Refining an antibody Fv against a YdhG-like domain-containing protein

The starting design is an antibody Fv that sits across several strands and loops of a YdhG-like domain-containing protein. Nothing here is measured: structures and binding effects alike are computational predictions.

Target: MAVKYQFLEEYLETLPINQREIVEELDRYVLNSSDKISFKFSYGLPFYEYIKNVCYINCKKNGVVNLGFWNGKFLKDIPGLEFEGRVMIKAFTYRILEDINEEVLVYSLHEALRLQDEMY

Starting design: VH: EVQLVQSGAEVKKPGESLKISCQAFGYTFTDYIMEWIRQMPGQGLEWIGLIFPEEGLTNYNENFKGQATLSADKSSSTAYLQWSSLKASDTAMYFCARGMGFAFEENFFAYWGQGTMVTVSS VL: DVVMTQTPLSLPVTPGEPASISCTSGQSLLDSDGDNLLHWYLQKPGQSPKLLIYKASNRASGVPDRFSGSGSGTDFTLKISRVEAEDVGVYFCSQALHNPATFGQGTKLEIK

Co-folded model of the target and the binder:
Amino acid sequence: MAVKYQFLEEYLETLPINQREIVEELDRYVLNSSDKISFKFSYGLPFYEYIKNVCYINCKKNGVVNLGFWNGKFLKDIPGLEFEGRVMIKAFTYRILEDINEEVLVYSLHEALRLQDEMY
Amino acid sequence: EVQLVQSGAEVKKPGESLKISCQAFGYTFTDYIMEWIRQMPGQGLEWIGLIFPEEGLTNYNENFKGQATLSADKSSSTAYLQWSSLKASDTAMYFCARGMGFAFEENFFAYWGQGTMVTVSS
Amino acid sequence: DVVMTQTPLSLPVTPGEPASISCTSGQSLLDSDGDNLLHWYLQKPGQSPKLLIYKASNRASGVPDRFSGSGSGTDFTLKISRVEAEDVGVYFCSQALHNPATFGQGTKLEIK
């Protein structure tokens, strides 16, 4: 049975420090992309919703943190945003905080929001 | 226990359409993708495509786009494969399969239906 | 599409002896997480395929420890340390890193 959380802080306390730092930074970038984004847990993972789901964070046991974009197949030609065995989701892969490419991440978030504004 | 139960064997003529079903038991249907694979006589396996039932989202092998149509009925926990304008070369055993984890992450075929034999002949 | 090549295609084995099947991928199956997205399936006579090994080396639930998988990148091996009569069937490797997922042509294991 998946553990259910209400707040990101509860989830963060379950993580090794390196993953926690990455998740905190991703949370900041995602929430800063629009004041209309809300946080929720789905499938035991942190999800971020605008009109619909935008992205989610998956922390793997090997220390990797993925930021998955829910409508990733419509986000084309973005460096580092890959399917890699996922079926609908493209994700960024982070191992250390320095792996976060701010320019690419901010662009991707804005494109994801723009696509939702067009589709809904 | 996860179980996928498919509809029975079918004999078709070229040009006819096909609709086969795969009913899921033992898990939350909408949490996982359902995939379809076929096995042609004396040949290997071909991935057809998948559906994520929660949102009705599909992804197809490009070789079958326009021929195969995937759908799902959440209320009956049943996925469907439809095939338009069958050819003799579509004679195959058709399987539904489900992955081991949640649909949006890892994708490999952990659970398989029993298969539906489809024979297309004049 | 990524071509998956298995050798041998036919594998007659005396019970109790080891068996080995090779699978070669046309492209690397190593993802950015460090996992090889290469899987092995067994289809026993008259049955559906069943998962044996996932991510190159992990045994699926209920699979005996006489089955082992190894390899990385493009070259992978399935080994059965001591073949038993129940191991008869067709073994398939598959890759799921590159879209579409593709399968090897199969290796038929038989008791001689």

Numbering runs sequentially along each chain. Antibody residues are labelled heavy or light, and all others belong to the target.

In CDR-H3, heavy Phe104 rests in a hydrophobic patch formed by Tyr43, Leu45, Phe47, Tyr56, Trp70 and Ile89. CDR-H2 covers Trp70, Val87 and Met88, while the light chain gathers around Glu84. Each round is compared with the parent, the best design so far.

Round 1 changes heavy Glu55 to Met, heavy Glu105 to Gly and light Ser32 to His. Heavy Glu55 hydrogen-bonds to Trp70, heavy Glu105 bonds to Tyr56 and Asn58 and pairs with Arg86, and light Ser32 bonds to Glu84, Thr93 and Arg95. The modelled complex seems far more loosely bound. No reliable pose emerges; removing so many polar side chains is a plausible cause, but none can be singled out.

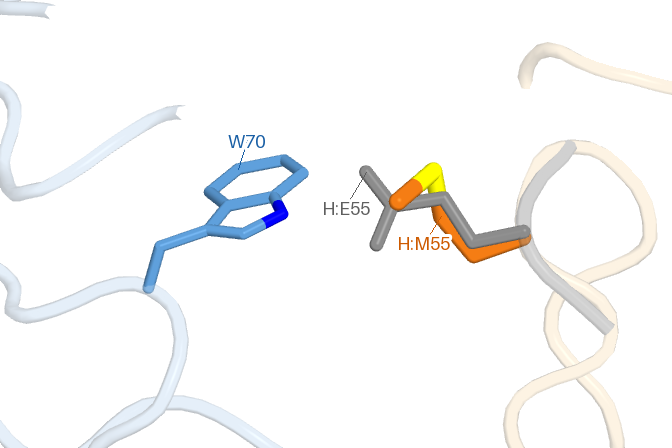
Heavy Glu55 to Met near Trp70, overlaid on the parent's pose, with the old side chain gray, the new orange and the target blue. Only one of the repeated predictions is pictured each time, with dashes for its possible hydrogen bonds; a bond that most other predictions lack is treated as absent in the text.

Round 2 changes heavy Asp31 to Ala, light Ala96 to Pro and light Leu97 to Asn. The first two graze Tyr43 and Gly85 respectively, and the leucine lies against Glu84. Predicted affinity falls below the parent's. Proline might distort CDR-L3, but the pose is too uncertain to supply an explanation.

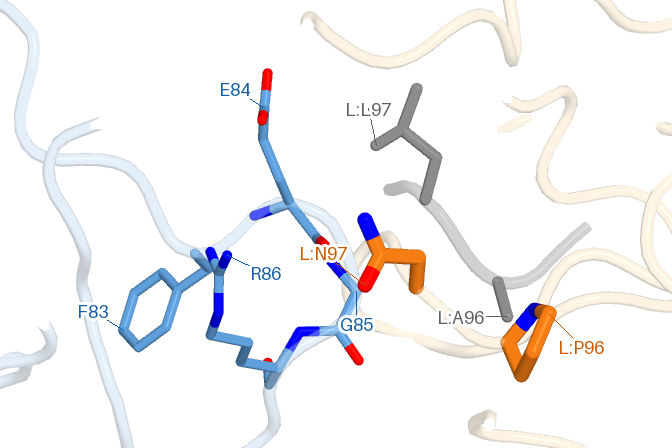
Light Leu97 to Asn and light Ala96 to Pro near Glu84 and Gly85, overlaid on the parent's pose.

Round 3 changes heavy Ile33 to Phe, heavy Glu106 to Lys and light Leu97 to Asn. The isoleucine brushes Val87, the glutamate brushes Lys60 and Gly85, and the leucine meets Glu84. The set is predicted to roughly match the parent. The new ring leans on Val87 and the asparagine bonds to the Gly85 backbone. Losses may offset this: heavy Phe104 leaves Phe47, and light Asp33 loses a bond to Asn62.

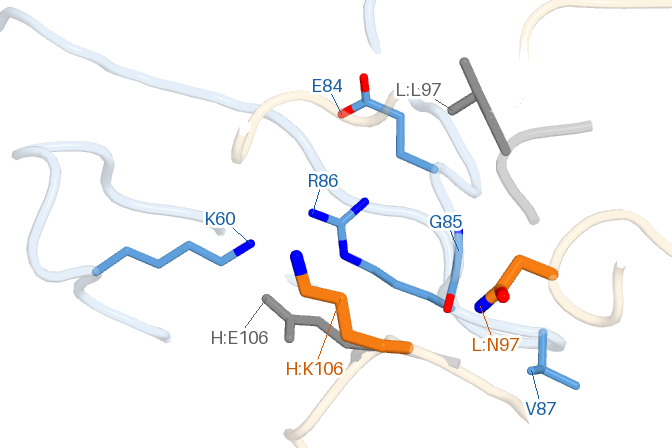
Heavy Glu106 to Lys and light Leu97 to Asn, with Lys60, Glu84 and Gly85.

Round 4 changes light Asp33 to Asn in CDR-L1. The aspartate forms a salt bridge with Lys60 and a backbone bond to Asn62, and lies near the similarly charged Glu84. The modelled complex seems more tightly bound, and this variant becomes the parent. Asparagine keeps the backbone bond and adds a hydrogen bond to Asn66, while heavy Glu105 takes over Lys60. The neutral amide probably relieves repulsion without leaving that lysine unpaired.

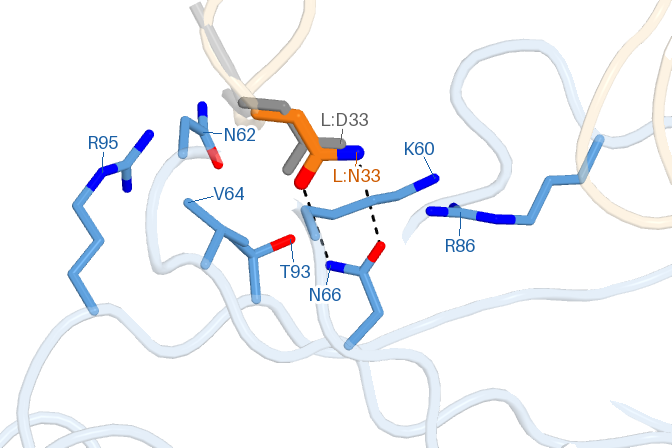
Light Asp33 to Asn, with Lys60, Asn62 and Asn66.

Round 5 changes heavy Phe104 to Trp, within the hydrophobic patch. Predicted affinity stays about level. Tryptophan keeps Tyr43, Tyr56, Trp70 and Ile89 but misses Leu45 and Phe47, so the larger ring apparently fits no better.

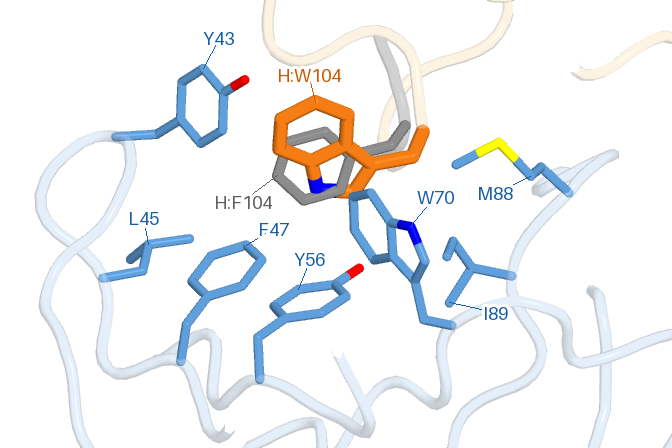
Heavy Phe104 to Trp, with Tyr43, Tyr56, Trp70 and Ile89.

Round 6 changes heavy Leu57 to Trp in CDR-H2, where leucine rests on Met88. The variant is predicted to outperform the parent and replaces it. The indole spans Trp70, Met88 and Ile89. This broader nonpolar contact likely outweighs heavy Phe52 losing touch with Met88.

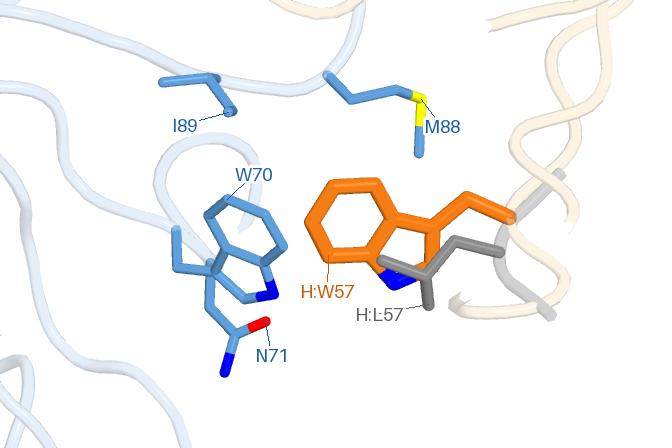
Heavy Leu57 to Trp, with Trp70, Met88 and Ile89.

Round 7 changes heavy Phe104 to Leu, light Asp31 to Glu and light Leu97 to Tyr. The phenylalanine fills the hydrophobic patch, both light residues touch Glu84, and light Leu97 shares a backbone bond with Gly85. The modelled complex seems much more loosely bound. Both light positions still meet Glu84, but heavy Leu104 leaves the patch and light Asn33 loses Asn66. The vacated patch is a likely cause, though this round cannot isolate it.

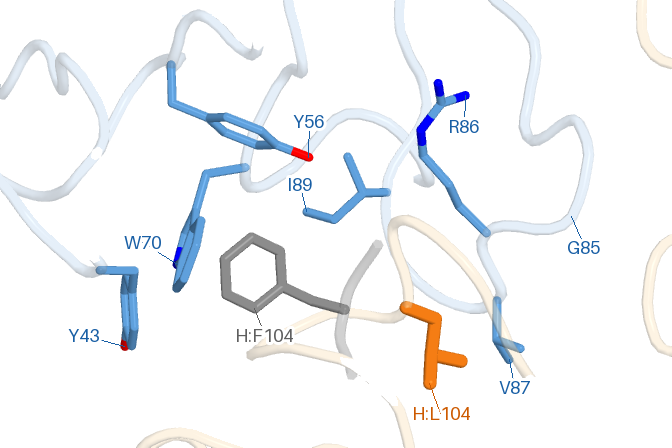
Heavy Phe104 to Leu, with Tyr56, Trp70, Arg86 and Val87.

Round 8 changes heavy Phe102 to Leu, at a CDR-H3 contact with Tyr43. Computed affinity is essentially retained. Leucine also reaches Tyr43, suggesting that this contact needs no aromatic ring.

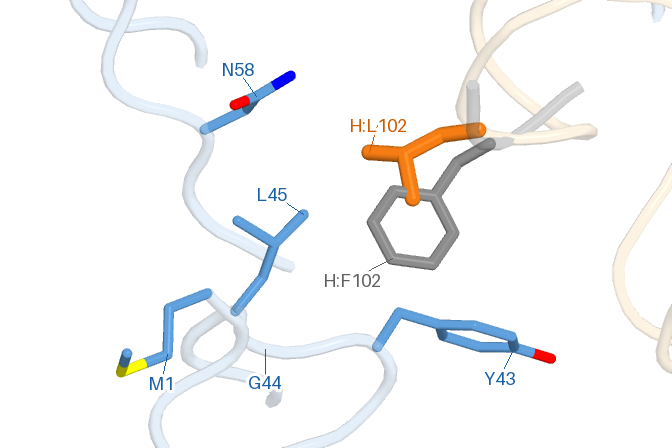
Heavy Phe102 to Leu, with Tyr43 and Leu45.

Round 9 changes light Ser32 to Ala. The serine touches Thr93, its backbone bonds to Glu84 and Arg95, and its hydroxyl bonds to Glu84. The prediction puts the variant about even with the parent. Alanine keeps the backbone bonds and nestles against Glu84 and Thr93, so the hydroxyl appears dispensable.

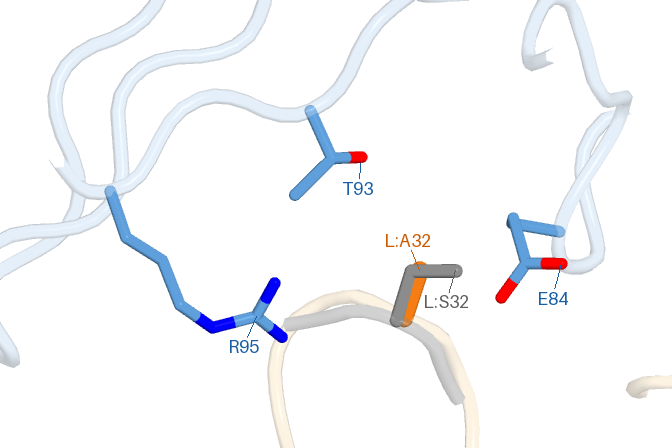
Light Ser32 to Ala, with Glu84, Thr93 and Arg95.

Round 10 changes light Ser32 to Leu, light Ala96 to Ser and light Leu97 to Tyr. In the parent, the serine meets Glu84, Thr93 and Arg95, the alanine grazes Gly85, and the leucine contacts Glu84 and Gly85. The modelled complex seems more tightly bound, and all three substitutions are carried forward. Light Leu32 keeps the backbone bonds and lies against Glu84 and Thr93, light Ser96 still grazes Gly85, and light Tyr97 hydrogen-bonds to Glu84. Heavy Asn107 also gains contact with Val87. A closer fit around Glu84 may be responsible, but the credit belongs to the set.

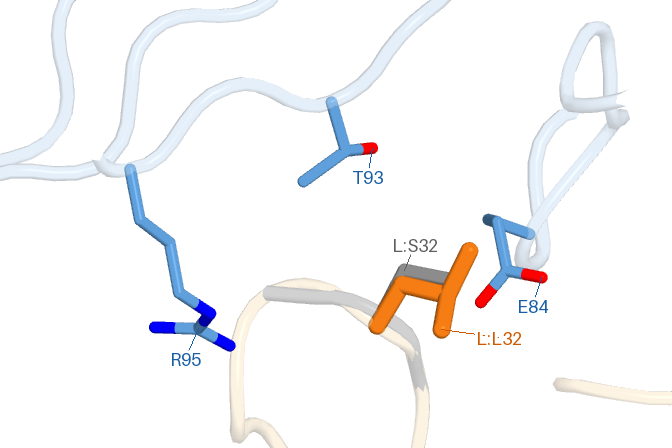
Light Ser32 to Leu, with Glu84, Thr93 and Arg95.

Round 11 applies heavy Phe102 to Leu to this new parent, where the ring still touches Tyr43. Predicted affinity is little changed. Leucine now meets Leu45 instead, and heavy Glu105 loses its bridge to Lys60, apparently at little net cost.

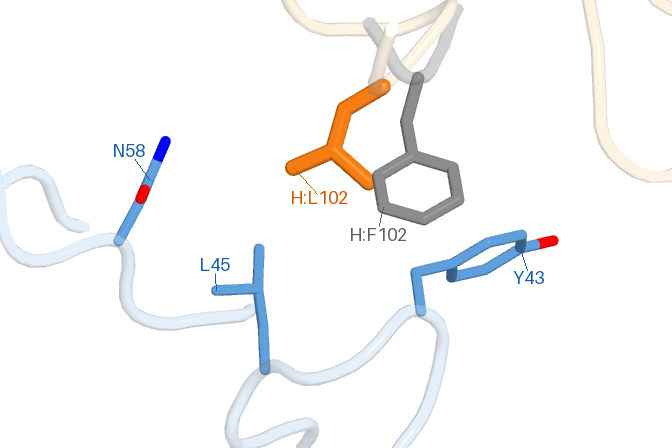
Heavy Phe102 to Leu, with Tyr43, Leu45 and Asn58.

Round 12 changes heavy Met100 to Phe, heavy Phe102 to Leu and light His98 to Gln. Only heavy Phe102 has a steady target partner, Tyr43. The set is computed to perform much like the parent. Leucine touches Tyr43 and Leu45, and a few CDR-L3 contacts shift. The other two positions remain without steady contacts, which may explain their tolerance.

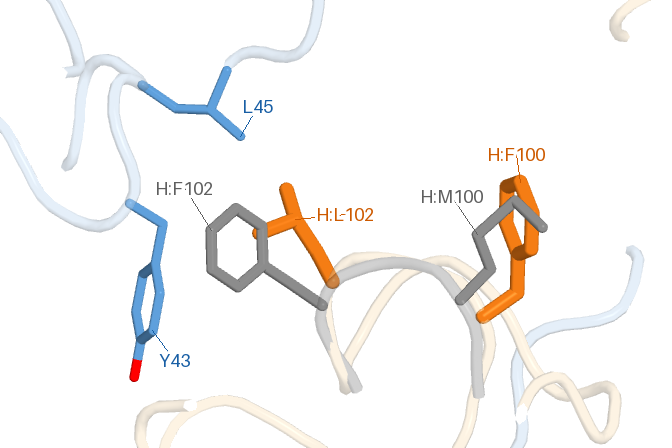
Heavy Phe102 to Leu and heavy Met100 to Phe, with Tyr43 and Leu45.

Round 13 changes light Tyr97 to Phe, removing the hydroxyl that bonds to Glu84. The modelled complex seems about as tightly bound. The ring still lies against Glu84, so that hydrogen bond probably adds little.

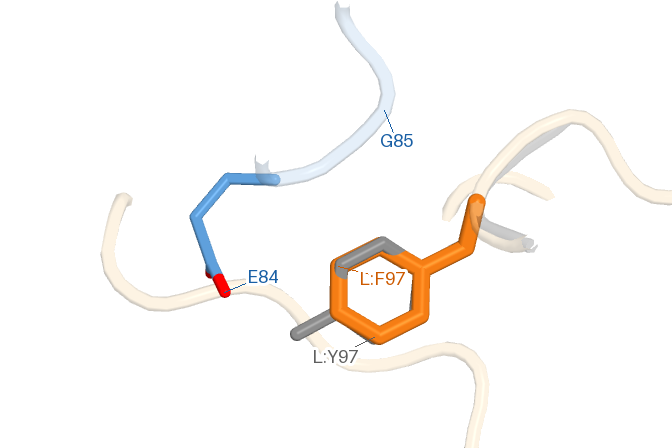
Light Tyr97 to Phe, with Glu84 and Gly85.

Round 14 changes heavy Asp31 to Phe in CDR-H1, where aspartate now rests on Tyr43. Expected affinity stays near the parent's. Phenylalanine finds only the same partner, so its extra surface seems to go unused.

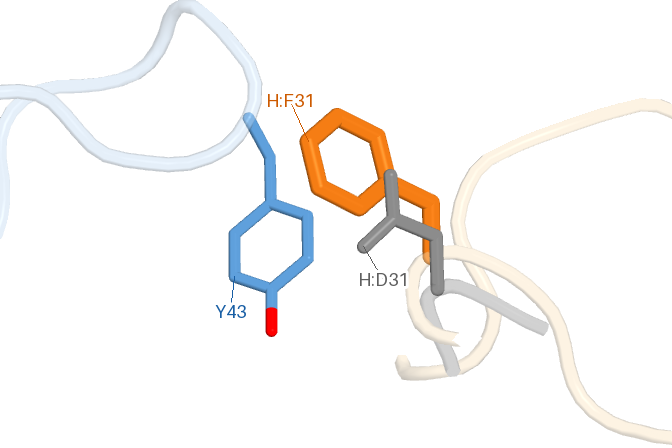
Heavy Asp31 to Phe, with Tyr43.

Round 15 changes light Asp31 to His, replacing a negative charge close to Glu84. The variant is predicted to underperform the parent by a wide margin. Histidine touches Glu84 and bonds to its backbone, but heavy Glu105 loses Lys60, heavy Asn107 loses Val87 and light Leu32 loses Thr93. A locally attractive substitution may thus unsettle how both chains sit.

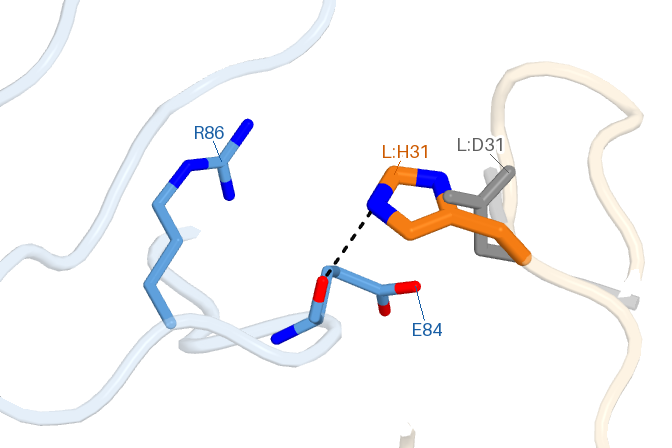
Light Asp31 to His, with Glu84 and Arg86.

Round 16 changes heavy Phe104 to Tyr, adding a hydroxyl to the ring that spans the hydrophobic patch. Predicted affinity diminishes. Tyrosine keeps only Trp70 and Ile89, and heavy Asn107 leaves Val87. The patch probably accommodates the polar tip poorly.

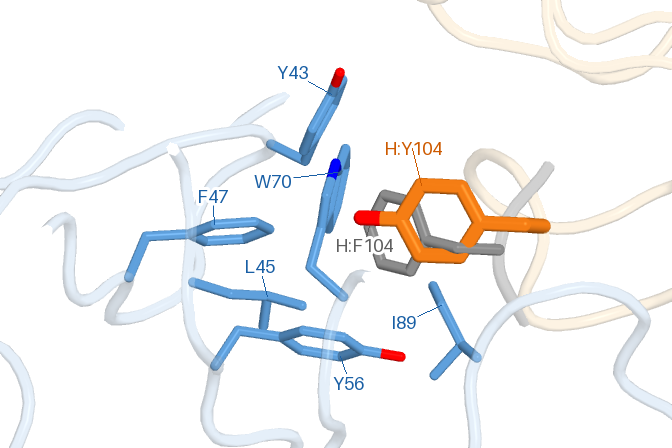
Heavy Phe104 to Tyr, with Tyr43, Leu45, Phe47, Tyr56, Trp70 and Ile89.

The best design comes from round 10 and is predicted to bind far better than the start, with a confidently modelled interface. It carries heavy Leu57 to Trp, light Ser32 to Leu, light Asp33 to Asn, light Ala96 to Ser and light Leu97 to Tyr.

Final design: VH: EVQLVQSGAEVKKPGESLKISCQAFGYTFTDYIMEWIRQMPGQGLEWIGLIFPEEGWTNYNENFKGQATLSADKSSSTAYLQWSSLKASDTAMYFCARGMGFAFEENFFAYWGQGTMVTVSS VL: DVVMTQTPLSLPVTPGEPASISCTSGQSLLDLNGDNLLHWYLQKPGQSPKLLIYKASNRASGVPDRFSGSGSGTDFTLKISRVEAEDVGVYFCSQSYHNPATFGQGTKLEIK

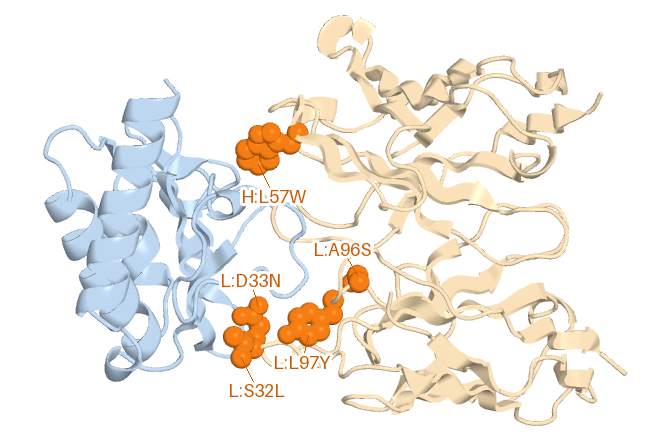
The final complex, with the target pale blue, the antibody pale orange and the substituted side chains as orange spheres.

Against this target, the predictions favor phenylalanine at heavy 104 to fill the hydrophobic patch, with tryptophan tolerated, and tryptophan at heavy 57 to cover Trp70, Met88 and Ile89. Beside them, heavy Glu105 links Tyr56, Asn58, Lys60 and Arg86, although it is never varied alone. Around Glu84, they favor a neutral amide at light 33 and the combination of light Leu32, light Ser96 and light Tyr97, where phenylalanine can stand in for tyrosine. Heavy 31 and heavy 102 accept the alternatives tried without benefit.

The predictions argue against tyrosine at heavy 104 and histidine at light 31, where aspartate is best kept despite its acidic neighbour. Leucine at heavy 104, glycine at heavy 105 and proline at light 96 also deserve caution, though each appears only alongside other substitutions.